# Mutations in an antibody Fv modelled against YedF

Target, the sulfurtransferase-like selenium metabolism protein YedF from Clostridia: MVWSDSDSKLFVDMRGCWDIQKIFSVLKDVEEERISHAVAVLDSEGKAGAVADMAKERNLKVKVQKNHPDFYVHIDKIEEEEDLTRLSPELGSEFQQVFVVSSAFLGRGDDELGRLLMEDFLRELSHSEVVPQSVVFINSGVKLLCEESNVLQELMYLEKRKVGVFACEKSLDKYGLRQKLCVGTPIKIYNLVNYLASANKVVTLC

Starting Fv: VH: DVQLQESGPGLVKPSQSLSLTCSVTGYSVTGFTYWNWIRQFPGNKLEWMGYIFYDGTTYYNPSLKNRVSITRDTSKNQFFLKLNSVTAEDTARYYCTRGSTVLDYWGQGTLVTVSA VL: DIVMTQSQKFMSTSVGDRVSITCKASQNVGQHLAWYQQKPGQSPKLLIYSAGFHYTGVPDRFTGSGSGTDFTLTINNMKSEDLADYFCQQGREDTLTFGAGTKLELK

Predicted starting complex, target first:
Amino acid sequence: MVWSDSDSKLFVDMRGCWDIQKIFSVLKDVEEERISHAVAVLDSEGKAGAVADMAKERNLKVKVQKNHPDFYVHIDKIEEEEDLTRLSPELGSEFQQVFVVSSAFLGRGDDELGRLLMEDFLRELSHSEVVPQSVVFINSGVKLLCEESNVLQELMYLEKRKVGVFACEKSLDKYGLRQKLCVGTPIKIYNLVNYLASANKVVTLC
Amino acid sequence: DVQLQESGPGLVKPSQSLSLTCSVTGYSVTGFTYWNWIRQFPGNKLEWMGYIFYDGTTYYNPSLKNRVSITRDTSKNQFFLKLNSVTAEDTARYYCTRGSTVLDYWGQGTLVTVSA
Amino acid sequence: DIVMTQSQKFMSTSVGDRVSITCKASQNVGQHLAWYQQKPGQSPKLLIYSAGFHYTGVPDRFTGSGSGTDFTLTINNMKSEDLADYFCQQGREDTLTFGAGTKLELK
């Protein structure tokens, strides 16, 4: 199973339904570290601001992201290291989650099913309310970014939402696909290694 | 390899419209990417003017949105800039580029002077 | 608009030097920061994207660093072909904005 790191996150859709008790429950779960990250989706700036204020009153890290017509309120526990060091606001406290697509297939077993599952996963990801900071493609995974791929529109949509889309340069070269890359930007292996090593969470899709 | 080339009149009179063409080779203008116009003023300041997305939708710099339009001709593999009601302050070198958050291919640029 | 500030308009340097060019964003841009090199009479060329990733063909002597609001482009072992204007650019928003540029000159 390739989704092993997502069970500590919570996505809460409050559009059309303002449920203060659910909000308090979510904030308590983050505060008590039962979940590592929560995202509340709201249909007005005023409601998003209210949720943000409630999170701040509990000493939680909050970021409000406007994605018209909706508002996404990201809620995290403030890490003790950041508190103790008289925190520099240098980084804006962004959580860096990276997905690694390591092949054109999702899962081992039936190759046709594996291909279909990977395509379906990327299609669903492209419409997901919660997305990683970037998606990195290596090995046969780089084929999904190239001519003849069935998911190019979906991957372009991720890029339009400011999700980084990166293709391992060495993989492109090995497959002779450098000139056929349609979506994303080549990434050198040493940048890839440093990037994954510094990420907050890495999800590998095998 | 992807190549972009700007073309158009180098001299435009004030109050008229500036029209430029970007000819693209090595990649389809309907390919999965963004096509941008950037200008560089005397003194080197760079300004992003807008893009046309692969699906034909456009987004313009808010500072220019009432004067600028970007279109394309998919049969000629070209995209175009139109800037209305120009003044001397629109004198710049105009570039067409490819990319979304970063601009990986640039044309050579074409100088446009707005002068009576 | 996100304002990108390059406080050093000119920098005098010598071949072999280590040179650092700074760029500051008025708002948090995360890692969405690119560096461009422009030689006289040429168009800008992408050097660094996502704050520290090398674009194709960029020499290892160029390094990008930083995140959020403060970014640095460093050239180790400066070569004469590196004499150029250098621009930072944020891509956090659809409206792209550039720094005013830093020109490297020989002493």

The site includes helical residues L152, Q153, M156, E159 and K160, loop residue K162, and a stretch from C182 to Y195 with neighbouring F166. Initially, VH lies mainly against the helix and VL against K162, F166 and the later residues. Numbering is sequential along each chain, and residues without a VH or VL label belong to the target. All structures and binding effects here are model predictions, not experimental findings.

## 1. VH positions 32 and 54

The mutations are F to Y at position 32 and Y to E at position 54. VH F32 touches L152 and M156, and VH Y54 touches Q153 and M156. According to the model, the pair likely diminishes binding greatly. No reliable pose emerges. Adding polarity at two contacts with a largely nonpolar patch may be responsible.

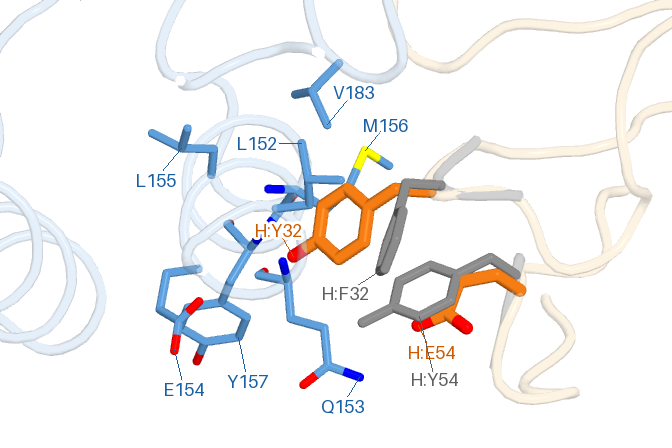
VH F32Y and Y54E are overlaid on the parent pose near L152, Q153 and M156, with old side chains gray, new ones orange and target residues blue. Each close-up shows one of several predicted models, with close polar atoms joined by dashes; the discussion ignores those that don't recur across predictions.

## 2. VH position 32

F to Y at position 32 is made alone, at the contact with L152 and M156. This mutant is predicted to bind more weakly than the parent sequence. Its pose is uncertain, but the added hydroxyl may crowd the patch or lack a partner. The loss is smaller than in mutant 1, suggesting that glutamate at VH 54 carries its own cost.

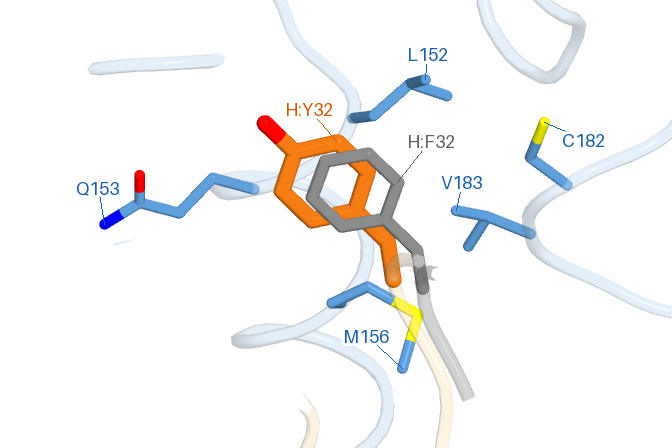
VH F32Y is shown with L152, Q153, M156, C182 and V183.

## 3. VL position 93

E to G at position 93 removes a side chain that only grazes K162. The predicted effect on affinity is detrimental. The model cannot place the mutant with confidence, and so slight a contact does not explain the loss. Glycine may loosen CDR-L3 or weaken its attraction to the lysine.

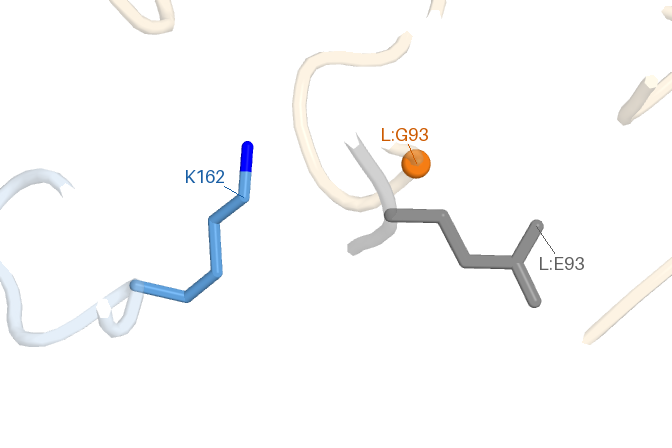
VL E93G is shown with K162.

## 4. VL position 54

H to D at position 54 replaces a residue that rests against K188 and Y190, hydrogen-bonds to Y190, and reaches N191 through its backbone. By the model's reckoning, the mutant is a stronger binder than the parent sequence, and it becomes the new parent.

Aspartate keeps the packing, hydrogen-bonds to Y190 and N191, and adds a salt bridge with K188, the likely source of the gain. The VL Y55 backbone also bonds to K188, while the VL G52 backbone releases N191.

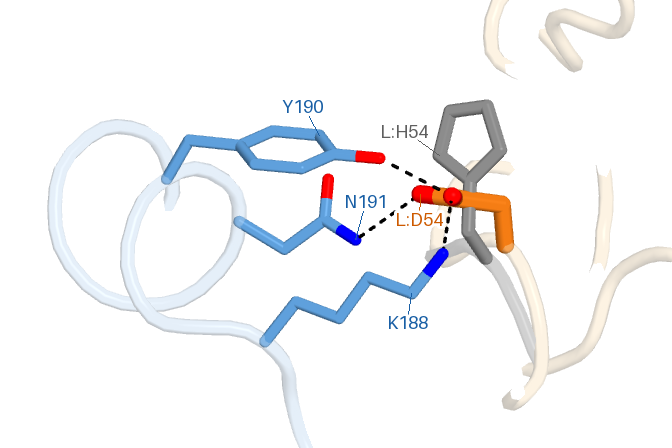
VL H54D is shown with K188, Y190 and N191.

## 5. VH position 102

V to H at position 102 changes a CDR-H3 residue with no consistent target contact. With this mutation, predicted binding goes up, and the histidine is carried forward. It lies against T185 and hydrogen-bonds to it, and VH Y27 regains a bond to the C182 backbone. The longer, polar side chain appears to reach a partner that valine cannot.

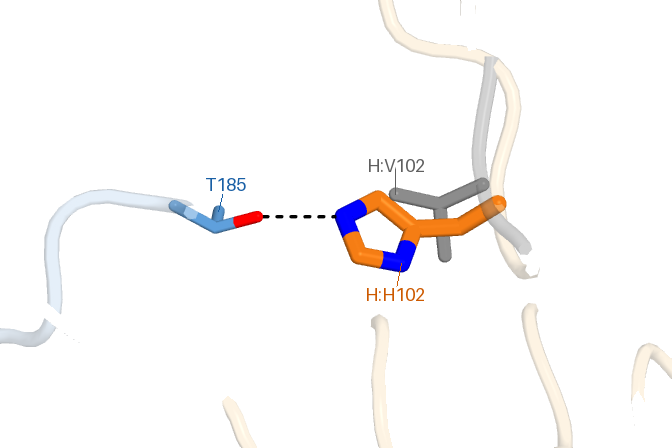
VH V102H is shown with T185.

## 6. VL position 32

H to N at position 32 replaces a ring that lies against K162 and hydrogen-bonds to its backbone. The model indicates that this likely diminishes binding. Asparagine makes only marginal contact with K162 and seems too small to preserve either interaction.

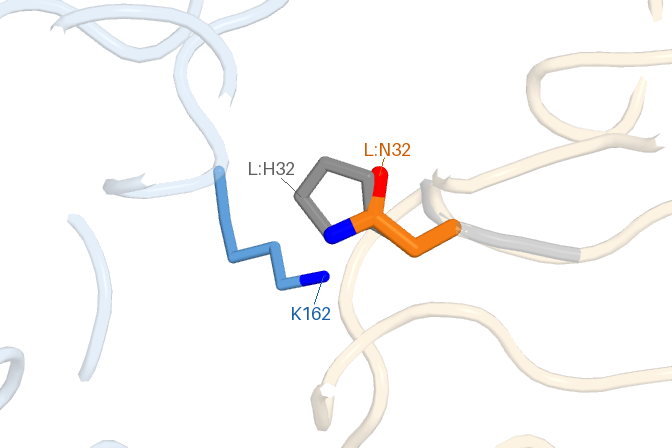
VL H32N is shown with K162, the parent overlaid on the mutant pose.

## 7. VL position 52

G to M at position 52 adds a side chain where glycine just brushes N191. This mutant is expected to bind about as strongly as the parent sequence, which stays unchanged. Methionine reaches Y195, so there appears to be room for it, but the added contact brings no clear benefit.

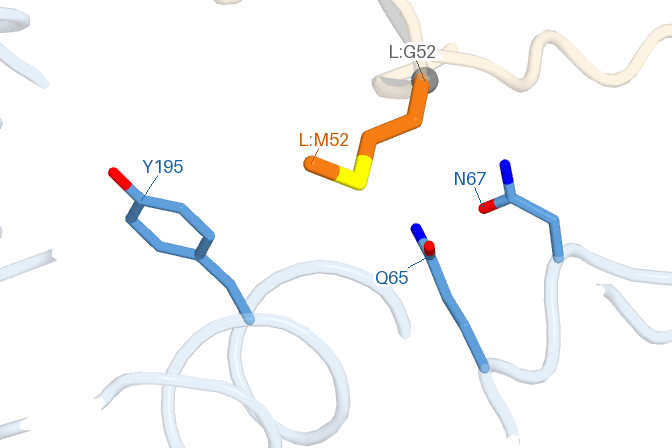
VL G52M is shown with Q65, N67 and Y195, the parent overlaid on the mutant pose.

## 8. VL position 94

D to Y at position 94 replaces the partner in a salt bridge with K162. The computed effect on affinity is unfavorable. The tyrosine and VH Y59 now touch E81, and VL R92 hydrogen-bonds to S88, while VH Y51 loses a hydrogen bond to K160. These outlying contacts apparently cannot make up for the lost interactions with the two lysines.

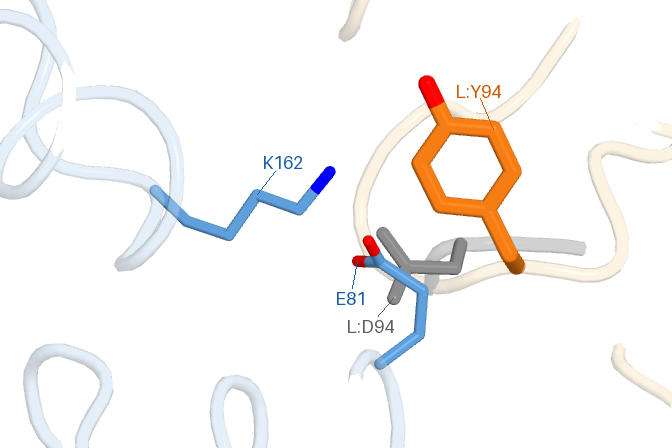
VL D94Y is shown with E81 and K162, the parent overlaid on the mutant pose.

## 9. VL position 32

H to Q at position 32 again replaces the histidine that contacts K162 and bonds to its backbone. The model rates this mutant a weaker binder than the parent sequence. Glutamine keeps the hydrogen bond but loses the packing. Together with mutant 6, this suggests that the ring's fit against the lysine matters in itself.

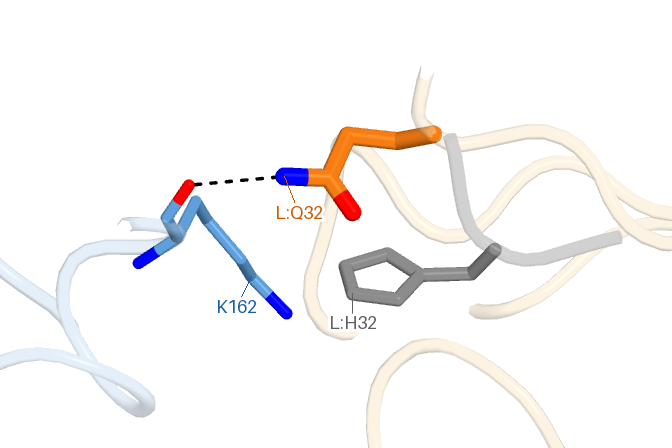
VL H32Q is shown with K162.

## 10. VH position 54 and VL position 31

The mutations are Y to S at position 54 of VH and Q to H at position 31 of VL. VH Y54 touches M156, while VL Q31 touches Q133 and hydrogen-bonds to S134 and Y195. When both are made, predicted binding falls sharply.

Serine scarcely reaches M156, and histidine bonds only to Q133. VH Y34 loses contact with M156 and VH Y51 its bond to K160, although VH T101 meets K162. Both sites lose interactions, so either mutation could contribute.

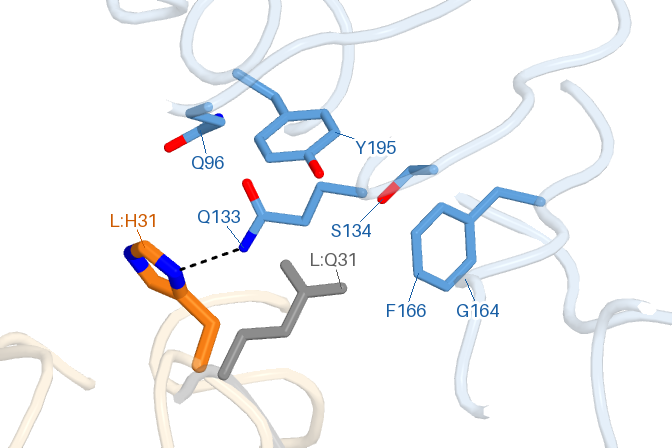
VL Q31H is shown with Q133, S134, F166 and Y195.

## 11. VH position 54

Y to W at position 54 enlarges the ring that touches M156. From what the model says, this likely has little effect on binding, and the tyrosine stays. Tryptophan contacts both Q153 and M156. A large aromatic appears to suit this position, with no evident reward for extra size.

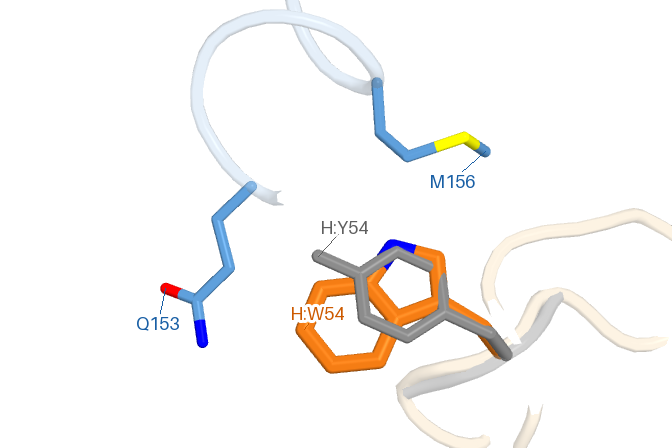
VH Y54W is shown with Q153 and M156, the parent overlaid on the mutant pose.

## 12. VL position 53

F to K at position 53 replaces a ring nestled among F166, I187, N191 and Y195. This mutant is predicted to bind far more weakly than the parent sequence. It has no dependable pose. Lysine probably fails because it removes aromatic packing and brings a charge to a mostly hydrophobic surface.

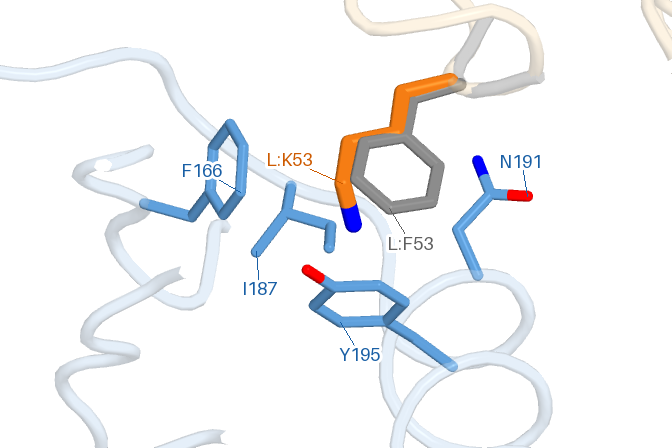
VL F53K is overlaid on the parent pose beside F166, I187, N191 and Y195.

## 13. VH positions 34 and 100

The mutations are Y to V at position 34 and S to L at position 100. VH Y34 contacts M156, and VH S100 lightly touches E159. The expected effect on affinity is beneficial, and both enter the parent sequence.

Valine hardly touches M156, but leucine lies against E159 and K160, plausibly along their nonpolar stems. VL D94 gains a salt bridge with K160. VL D54 loses its bridge with K188 and now bonds to N191 through its backbone, as does VL G52. The smaller residue may make room for the larger, but their contributions cannot be separated.

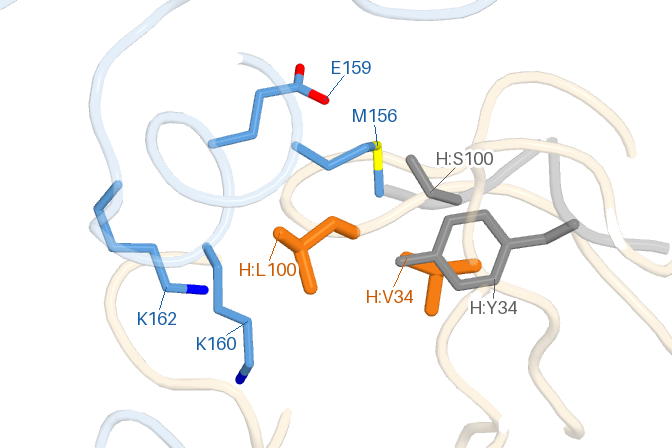
VH S100L and Y34V are shown with M156, E159, K160 and K162.

## 14. VH positions 32, 33 and 101

The mutations are F to V at position 32, T to N at position 33 and T to N at position 101. VH F32 contacts L152, Q153 and M156, while VH T33 and VH T101 only skim M156 and K162, respectively. The model judges this mutant a stronger binder than the parent sequence, and all three are kept.

Valine retains the phenylalanine's contacts and adds V183. VH N33 hydrogen-bonds to the C182 backbone, and VH N101 lies against K162, bonding to it and to the E159 backbone. VH V34 now meets M156 as VH F53 and VH Y54 leave it. VL D54 recovers its K188 bridge and side-chain bond to N191, while VL G52 loses its bond. A compact hydrophobic fit and new hydrogen bonds may together explain the gain.

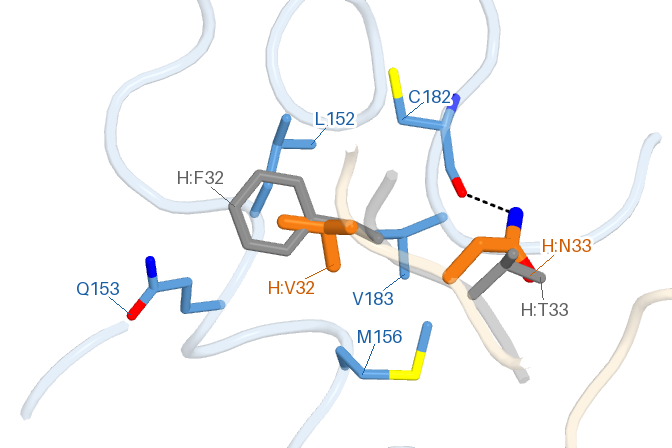
VH F32V and T33N are shown with L152, Q153, M156, C182 and V183.

## 15. VH positions 54, 100 and 101

The mutations are Y to N at position 54, L to Y at position 100 and N to Y at position 101. VH Y54 touches Q153, VH L100 touches E159 and K160, and VH N101 bonds to K162 and the E159 backbone. With all three made, predicted binding drops steeply, and the parent is retained.

The model finds no convincing pose. Two adjacent tyrosines may crowd CDR-H3 and disrupt its hydrogen bonds, and losing the ring at VH 54 may add to the cost.

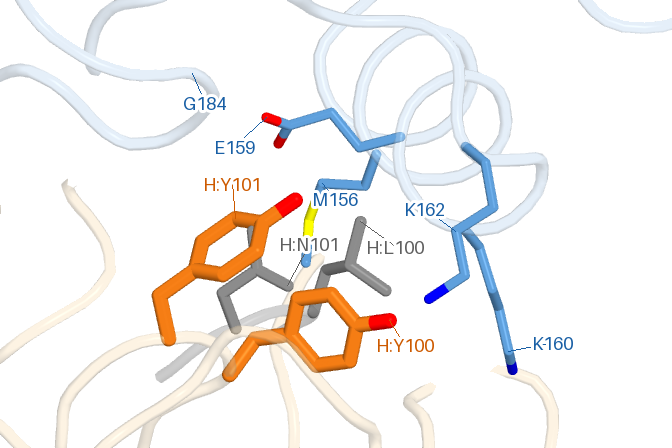
VH N101Y and L100Y are shown with M156, E159, K160 and K162.

## The resulting design

Mutant 14 is the best overall, with a confidently modelled interface and far stronger predicted binding than the starting Fv. It carries VL D54 and VH V32, N33, V34, L100, N101 and H102.

Final Fv: VH: DVQLQESGPGLVKPSQSLSLTCSVTGYSVTGVNVWNWIRQFPGNKLEWMGYIFYDGTTYYNPSLKNRVSITRDTSKNQFFLKLNSVTAEDTARYYCTRGLNHLDYWGQGTLVTVSA VL: DIVMTQSQKFMSTSVGDRVSITCKASQNVGQHLAWYQQKPGQSPKLLIYSAGFDYTGVPDRFTGSGSGTDFTLTINNMKSEDLADYFCQQGREDTLTFGAGTKLELK

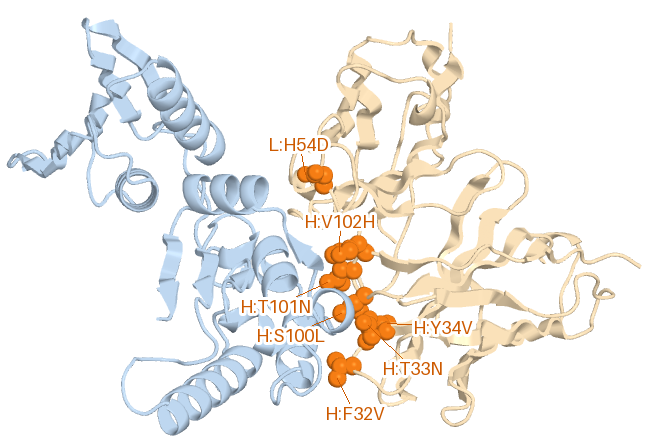
The final complex is shown with the target pale blue, the binder pale orange and side chains that differ from the start as orange spheres.

## What the predictions favor

The predictions favor an aromatic at VL 53 against F166, I187 and Y195, and acids at VL 54 and VL 94 to meet K188 and the K160/K162 pair. Histidine at VL 32 suits K162 better than either amide, and histidine at VH 102 supplies a hydrogen bond to T185.

Along the helix, they favor nonpolar residues at VH 32, 34 and 100, with asparagines at VH 33 and 101 bonding to the target backbone, although the residues adopted here are supported only in combination. VH 54 accepts tyrosine or tryptophan, whereas every mutant lacking a ring there fares much worse, always alongside other mutations.

The changes to avoid are lysine at VL 53, tyrosine at VH 32 or VL 94, glycine at VL 93, and possibly paired tyrosines at VH 100 and 101. Extra contact alone, as with methionine at VL 52, does not ensure stronger predicted binding.